User: The target is a cysteine peptidase family C39 domain-containing protein from Traorella.

Target sequence: MNCGIEVLKRLNELIDTDLTKVICRCEKKLGEKGLCMSDLFEELNLVLPCQAVSSLHLIKKTPYIAFIGFDHHGHYVLVEDVQKKVRVYDPAKGFLKMTKFHFYMIWSKKAIVFML

Starting antibody Fv, numbered sequentially along each chain: VH: QVQLQESGPGLVKPSETLSLTCTVSGGSVSDGDYSWGWIRQPPGKGLEWIGSIDDNLITNYNPSLKSRVTISVDTSKNQFSLKMNSMTAADTAVYYCARQDDDKGGDDPNSDNFLADYWGQGTLVTVSS VL: QSALTQPPSVSGAPGQRVAISCTGSSANIGAGSDVHWYQQLPRTAPKLLIYGNSNRPSGVPDRFSGSQSGTSASLVITGLQPEDEADYFCQSFDTINVRLVFGTGTKVTVL

In silico complex, binder last:
Amino acid sequence: MNCGIEVLKRLNELIDTDLTKVICRCEKKLGEKGLCMSDLFEELNLVLPCQAVSSLHLIKKTPYIAFIGFDHHGHYVLVEDVQKKVRVYDPAKGFLKMTKFHFYMIWSKKAIVFML
Amino acid sequence: QVQLQESGPGLVKPSETLSLTCTVSGGSVSDGDYSWGWIRQPPGKGLEWIGSIDDNLITNYNPSLKSRVTISVDTSKNQFSLKMNSMTAADTAVYYCARQDDDKGGDDPNSDNFLADYWGQGTLVTVSS
Amino acid sequence: QSALTQPPSVSGAPGQRVAISCTGSSANIGAGSDVHWYQQLPRTAPKLLIYGNSNRPSGVPDRFSGSQSGTSASLVITGLQPEDEADYFCQSFDTINVRLVFGTGTKVTVL
């Protein structure tokens, strides 16, 4: 399982833009450490205008892709909704709901947001 | 209205462990809308955030204190607690428990409005031989 | 672990206007974290006075107002009253260390 690919598949279910070709191209770019963020961003940006951001204050809309974790590997999740709690699709753990404080603790300060 | 009340010893010997408990009434420590925190104030000085615990039992501690601090919840008594090891005279302070809200009045759903909206009355802890 | 910087004291006569500054950094106020204000009356716990830069909780008089710009914030008290004599603390969120950070405190004296 590749978390970047699974996040793209889930995003494809939630938005009007068809990401099937993006998913195929990202699958061809998988390395031993999975999908690097620059490849993910570049392939997405070809069909869906997006920005890389490093602050939650810059994120105005859901869904968005976030990079979480503190070990050697990146872990992509899809933040699907934010109300009082942050609702997250994590390909490894499923659907999660956590406090904003908790999300801020695990978030690596890397996210891809969309101009939808 | 939520009310918070600190309890515990007022005197702790150097090198010993402080143990404080906060009893919550008019609300629940399991309320997913809030976190539960500890803040201290040395006599005549400012406020220092110690740490907090959320409804999923996830803790966050001030890095300057992290090695000595444990915060926990007892849902059956509607309480949360502070333990702080290796107390010194520099730890003499009024200790407050507080309810923390990370979404009070922000302009959008992704704001990080972390604040303490209800405080206990405080308890003085003196570290003395 | 820098505190937010406030003047140690300000004073005014009853009815006057006083302002309290709160200066942070790019890690907190400058990163877009909101500023909150607490009033601490003598020998009491702090009480939330202003939240989200400028909002008043129920029961706080409209003579208290807050604002934020850049890396700084300000609390203004108009129509100063004897009961406003207290310590005032600003507070924000440190986005780098993921913690609440308080200001150094300002004593307001009513002359």

Reply: All structures and outcomes discussed here are computed predictions, not laboratory measurements.

User: What does heavy D103T/N110D with light F93V do?

Reply: Heavy D103 touches target K84 and forms a salt bridge with K100, heavy N110 grazes target L56, I59 and K60, and light F93 lies against target F101 and Y104. The variant is predicted to be strongly deleterious. No reliable pose emerges, perhaps because a charge pair and an aromatic contact disappear together.

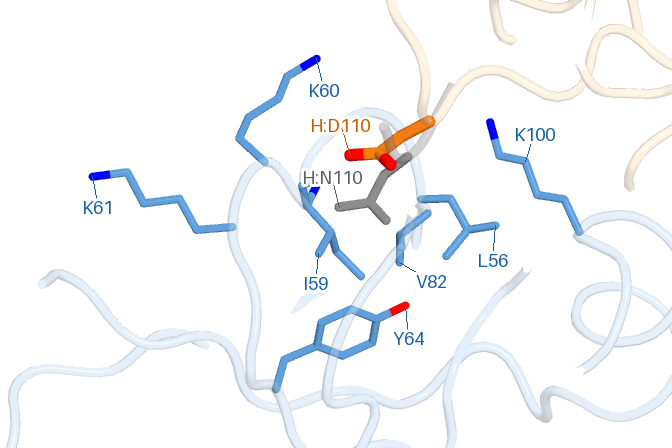
Heavy N110D near target L56, I59 and K60, with the old side chain gray, the new one orange and the target blue. Only one of the repeated predictions is pictured each time, with dashes for its possible hydrogen bonds; a bond that most other predictions lack is treated as absent in the text.

User: And heavy G32Y/T59V/D103T?

Reply: Besides D103's lysine contacts, heavy G32's backbone hydrogen-bonds to target K85, and heavy T59 brushes target M105. The prediction is deleterious. Y32 finds no steady partner, V59 changes little, and T103 keeps only K84. Heavy D101 also loses its salt bridge to target K84, so weaker charge pairing may be responsible.

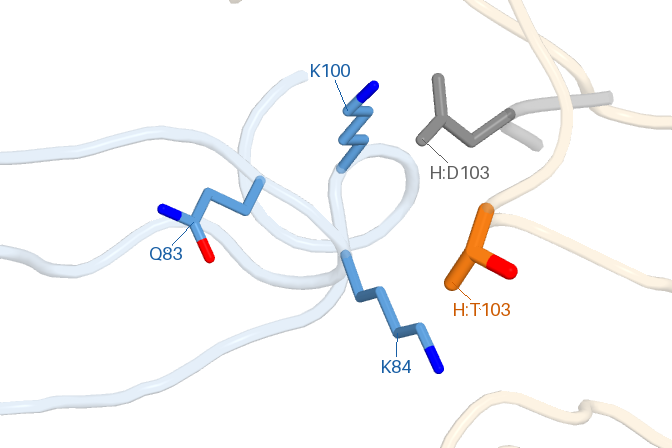
Heavy D103T beside target K84 and K100.

User: What about heavy D54S/D103N/D112N?

Reply: Heavy D54 hydrogen-bonds to target T99, D103 pairs with target K100, and D112 hydrogen-bonds to target H57. Replacing them is predicted to be strongly deleterious, leaving no dependable pose. Removing three negative charges plausibly suits this lysine-rich surface poorly.

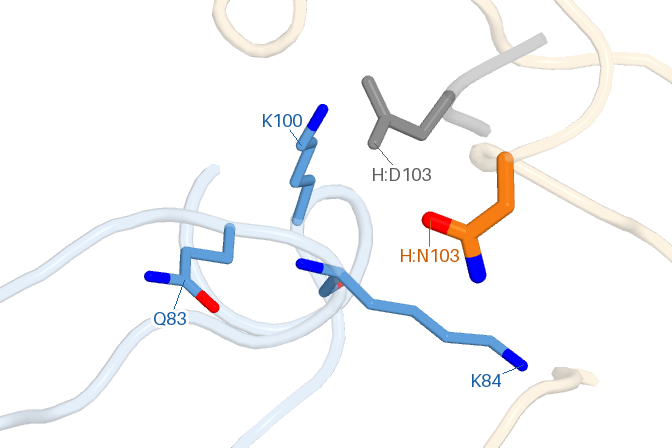
Heavy D103N beside target K84 and K100.

User: How does heavy P109W/D112L with light T95L fare?

Reply: Heavy P109 rests on target V82, heavy D112 on target H57, and light T95 on target Y104. This combination is predicted to be neutral. W109 lies against target K60, and both leucines touch Y104. The new packing may just offset the lost hydrogen bond to H57.

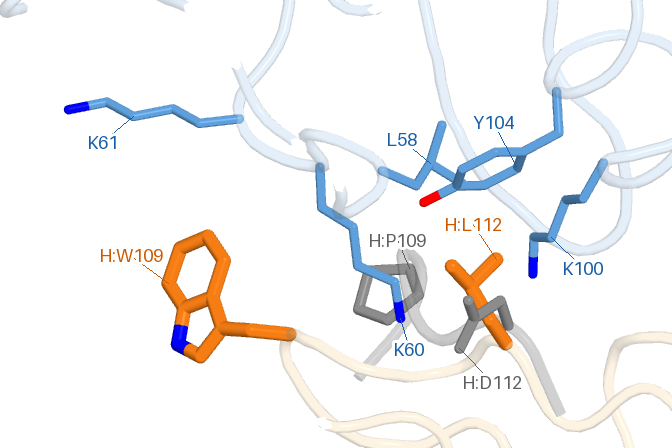
Heavy P109W/D112L near target K60 and Y104, with the old binder laid onto the new pose.

User: What happens with heavy I58V/N113S and light R99L?

Reply: Heavy I58 contacts target H102, while heavy N113 and light R99 have no steady partner. The variant is predicted to be beneficial and becomes the parent sequence. V58 keeps H102, S113 stays unengaged, and L99 grazes target F101. Heavy D112 trades its hydrogen bond to target H57 for one to Y104, and new ones link heavy S111 to target K60 and light T95 to target L56. The loops may settle better, and shedding an arginine may suit a positive surface, but no mutation is isolated.

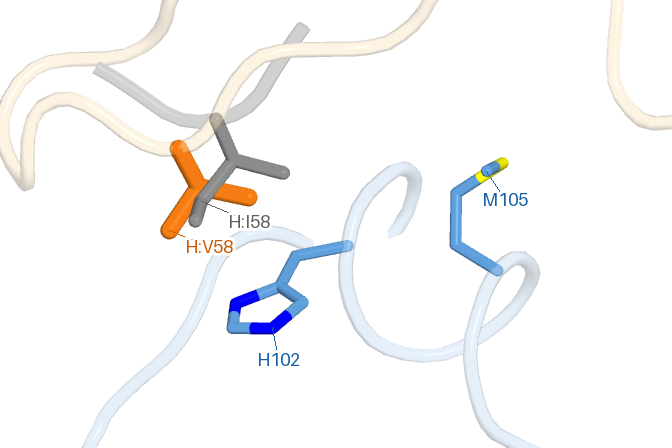
Heavy I58V beside target H102 and M105.

User: What about heavy D33L with light T95R?

Reply: Heavy D33 touches target K84. Light T95 now hydrogen-bonds to target L56 and K109 and packs against Y104. The pair is predicted to be strongly deleterious. L33 still touches K84, but R95 turns to target H57, and heavy S111 loses target K60. Arginine may be too long for threonine's niche.

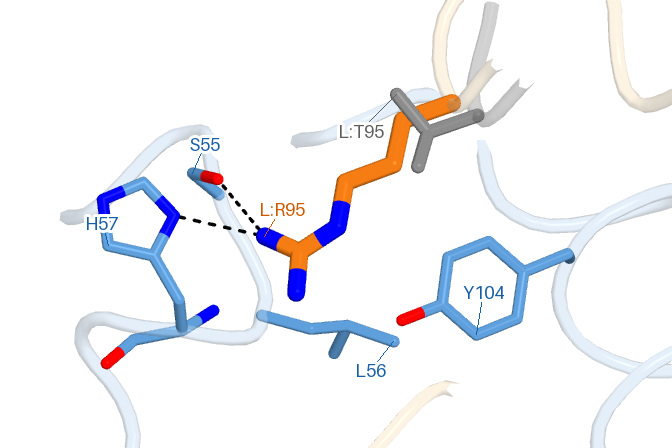
Light T95R among target L56, H57 and Y104.

User: And heavy D55Y/N110D?

Reply: Heavy D55 forms a salt bridge with target K85, and N110 only skims target H57 and K60. These mutations are predicted to be beneficial, and both join the parent sequence. Y55 packs against target K85 and T99, while D110's backbone hydrogen-bonds to H57. The ring's broader contact may outweigh the salt bridge, and D110 preserves the net charge, though their contributions cannot be separated.

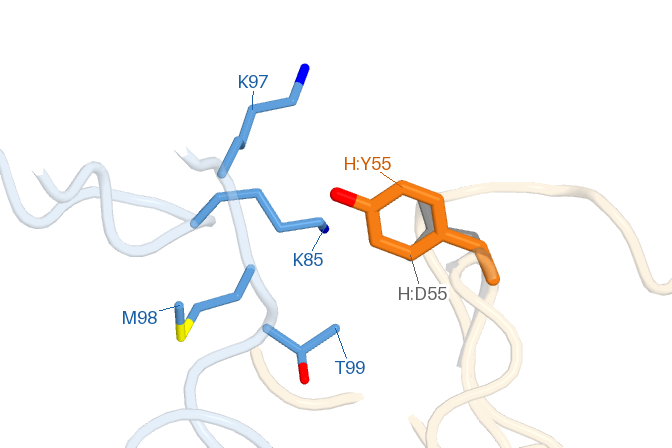
Heavy D55Y beside target K85 and T99.

User: What does heavy D54I with light T95D do?

Reply: Heavy D54 hydrogen-bonds to target T99, and light T95 to target L56 and K109. The predicted effect is strongly deleterious, with no trustworthy pose. Isoleucine's side chain cannot hydrogen-bond, and aspartate may fit poorly against target L56 and Y104.

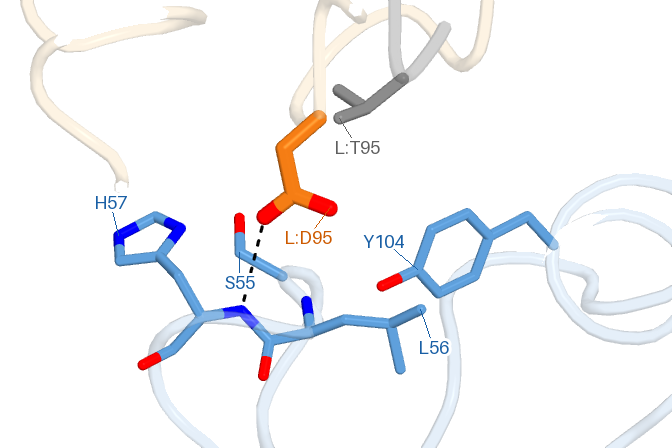
Light T95D among target L56, H57 and Y104.

User: How about heavy N60D with light F93Y/V98F?

Reply: Heavy N60 touches target F101 and M105, light F93 touches target F101 and Y104, and light V98 touches all three. The change is predicted to be strongly deleterious, and the pose becomes uncertain. Added charge and bulk probably disturb this hydrophobic helix face.

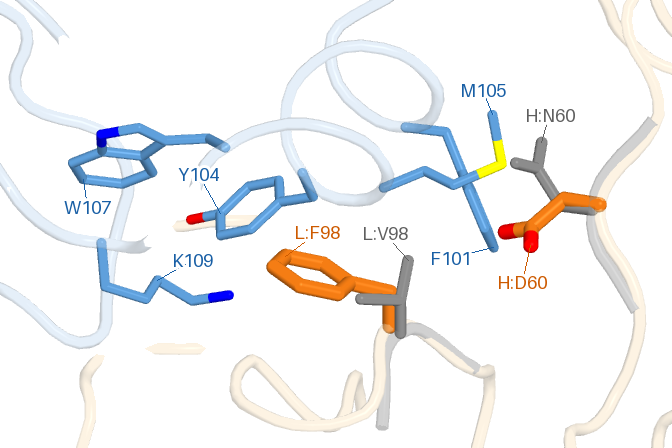
Light V98F and heavy N60D near target F101, Y104 and M105, with the variant laid onto the earlier design's pose.

User: And heavy D33N/Q100M with light V98F?

Reply: Heavy D33 now forms a salt bridge with target K84, heavy Q100 grazes target F101, and light V98 sits against the same helix. This too is predicted to be strongly deleterious, without a credible pose. Both variants carrying V98F lose the pose, which suggests crowding, although the missing D33 charge could also matter.

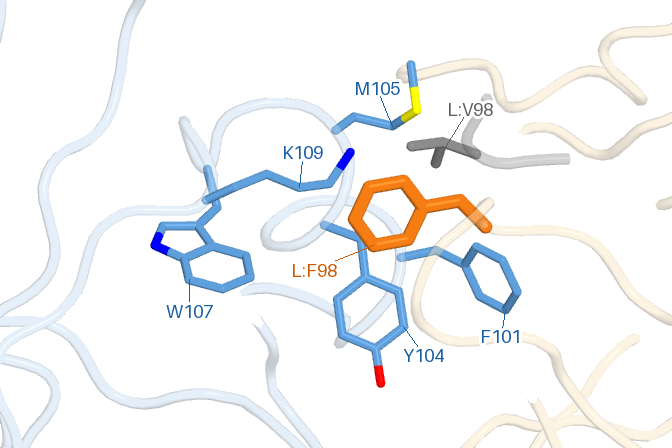
Light V98F facing target F101, Y104 and M105.

User: What follows from heavy G32E/Y55R/D112E?

Reply: Heavy G32 and Y55 contact target K85, Y55 also covers target T99, and D112 pairs with target K60 and hydrogen-bonds to Y104. The variant is predicted to be strongly deleterious. E32 gains a salt bridge to target K97, and E112 keeps K60 but loses the Y104 hydrogen bond. R55 has no steady contact, while heavy D54 and N56 release target T99 and K97. Nearby lysines may repel the arginine.

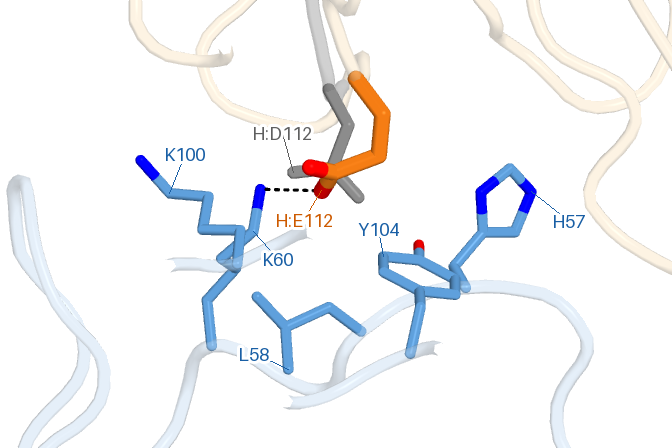
Heavy D112E near target K60 and Y104.

User: What about heavy G32S/D112N/F114W?

Reply: Heavy G32 holds target K85, D112 holds target K60 and Y104, and F114 packs against target K100, F101 and Y104. The outcome is predicted to be strongly deleterious. S32 keeps its bond and W114 adds target L56, but N112 disengages, and heavy P109 and S111 lose their backbone bonds to K60. Lost charge or extra bulk may displace this loop.

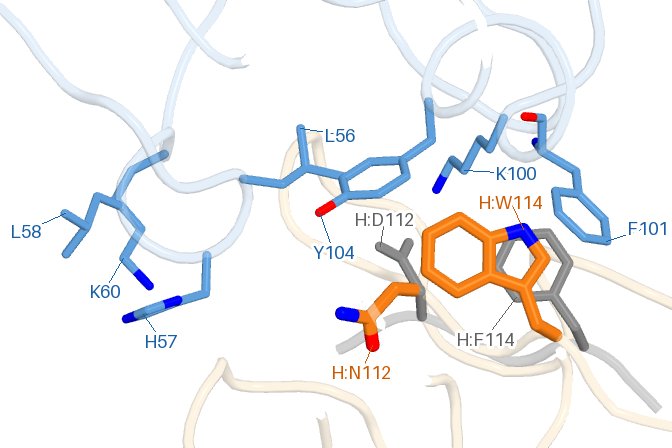
Heavy F114W/D112N near target L56, K60, F101 and Y104.

User: And heavy N60L/D102E?

Reply: Heavy N60 meets target F101 and M105, while D102 lightly touches target K84, T99, K100 and F101. Together the mutations are predicted to be strongly deleterious. L60 keeps both contacts, and E102 packs more closely and hydrogen-bonds to K100's backbone. However, heavy W49 loses F101 and heavy D112 loses target K60, so the longer glutamate may shift the fit.

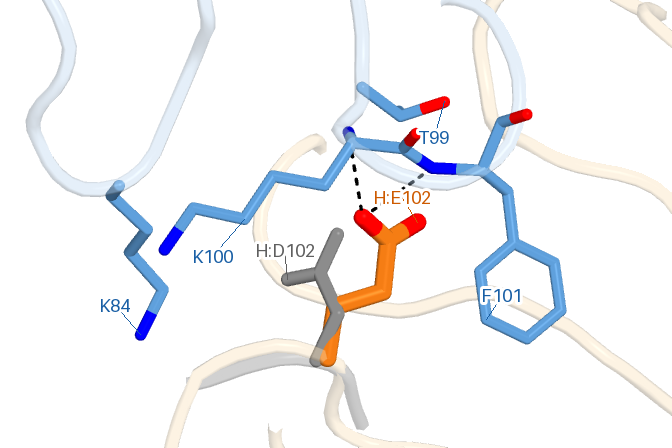
Heavy D102E beside target T99, K100 and F101.

User: How does heavy Y55R with light A31P/L100F do?

Reply: Heavy Y55 covers target K85 and T99, light A31's backbone bonds to target H57, and light L100 brushes target F101. The prediction is strongly deleterious. P31 keeps its bond and light F100 packs against F101, but R55 is again unengaged, with heavy D54 and N56 losing their partners. That repetition points toward Y55R.

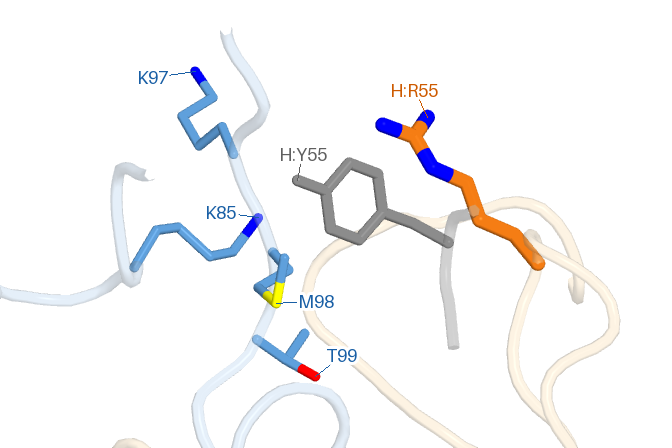
Heavy Y55R near target K85, K97 and T99.

User: What about heavy G32E/D110Y with light F93W?

Reply: The backbones of heavy G32 and D110 bond to target K85 and H57, respectively, and light F93 touches target F101 and Y104. This set is predicted to be strongly deleterious. E32 adds target K97, Y110 spreads over target I59 through T62 and V82, and W93 swaps F101 for target L56. Heavy P109, S111 and D112 lose their bonds to target K60, which the added packing apparently cannot repay.

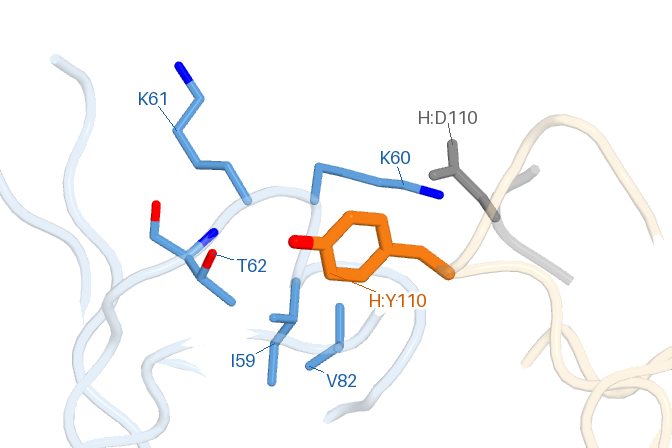
Heavy D110Y against target I59, K60, K61, T62 and V82.

User: And heavy D54E with light A31L?

Reply: Heavy D54 hydrogen-bonds to target T99, and light A31 to target H57. The variant is predicted to be deleterious. Both bonds survive, and L31 adds packing on target L56 and H57. Yet heavy Y55, N56 and S111 lose target T99, K97 and K60, respectively, so the larger side chains may nudge their neighbors away.

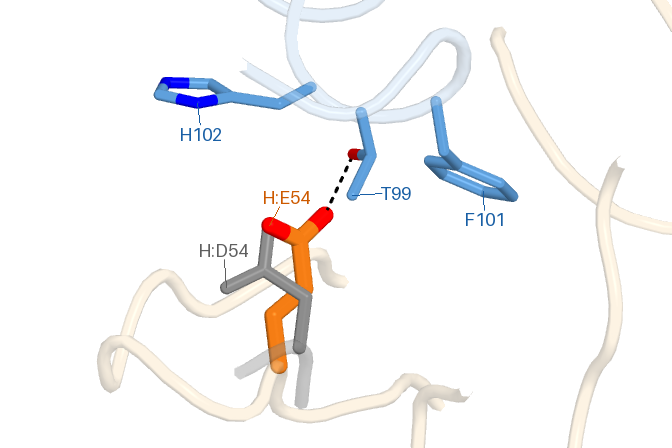
Heavy D54E near target T99, F101 and H102.

User: Which design is best overall, and what does this target want?

Reply: Heavy D55Y/I58V/N110D/N113S with light R99L is predicted to be far better than the start, with a confidently modelled interface.

Its sequence: VH: QVQLQESGPGLVKPSETLSLTCTVSGGSVSDGDYSWGWIRQPPGKGLEWIGSIDYNLVTNYNPSLKSRVTISVDTSKNQFSLKMNSMTAADTAVYYCARQDDDKGGDDPDSDSFLADYWGQGTLVTVSS VL: QSALTQPPSVSGAPGQRVAISCTGSSANIGAGSDVHWYQQLPRTAPKLLIYGNSNRPSGVPDRFSGSQSGTSASLVITGLQPEDEADYFCQSFDTINVLLVFGTGTKVTVL

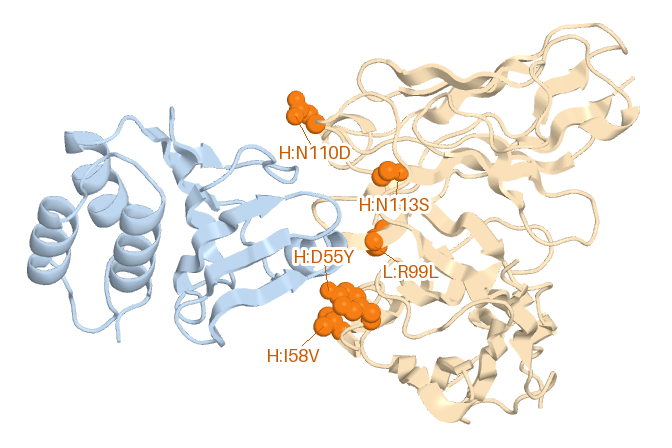
The whole final complex, with the target pale blue, the binder pale orange and side chains that differ from the start as orange spheres.

Since mutations always come in groups, preferences at individual positions are inferences. Against target F101, H102, Y104 and M105, the predictions favor aromatics at heavy W49, heavy F114 and light F93, alongside compact heavy V58, heavy N60 and light V98. Light T95 supplies a small polar side chain beside target L56.

Around that patch, they favor aspartates: heavy D33 and D103 for target K84, heavy D112 for target K60 and Y104, and heavy D54 for target T99. Heavy Y55 offers a ring to target K85 and T99, while backbone bonds from heavy P109, D110 and S111 hold target H57 and K60.

They disfavor arginine at heavy 55 or light 95, extra bulk at light 98, stripping several acidic residues, and new contacts gained at the expense of the network around target K60.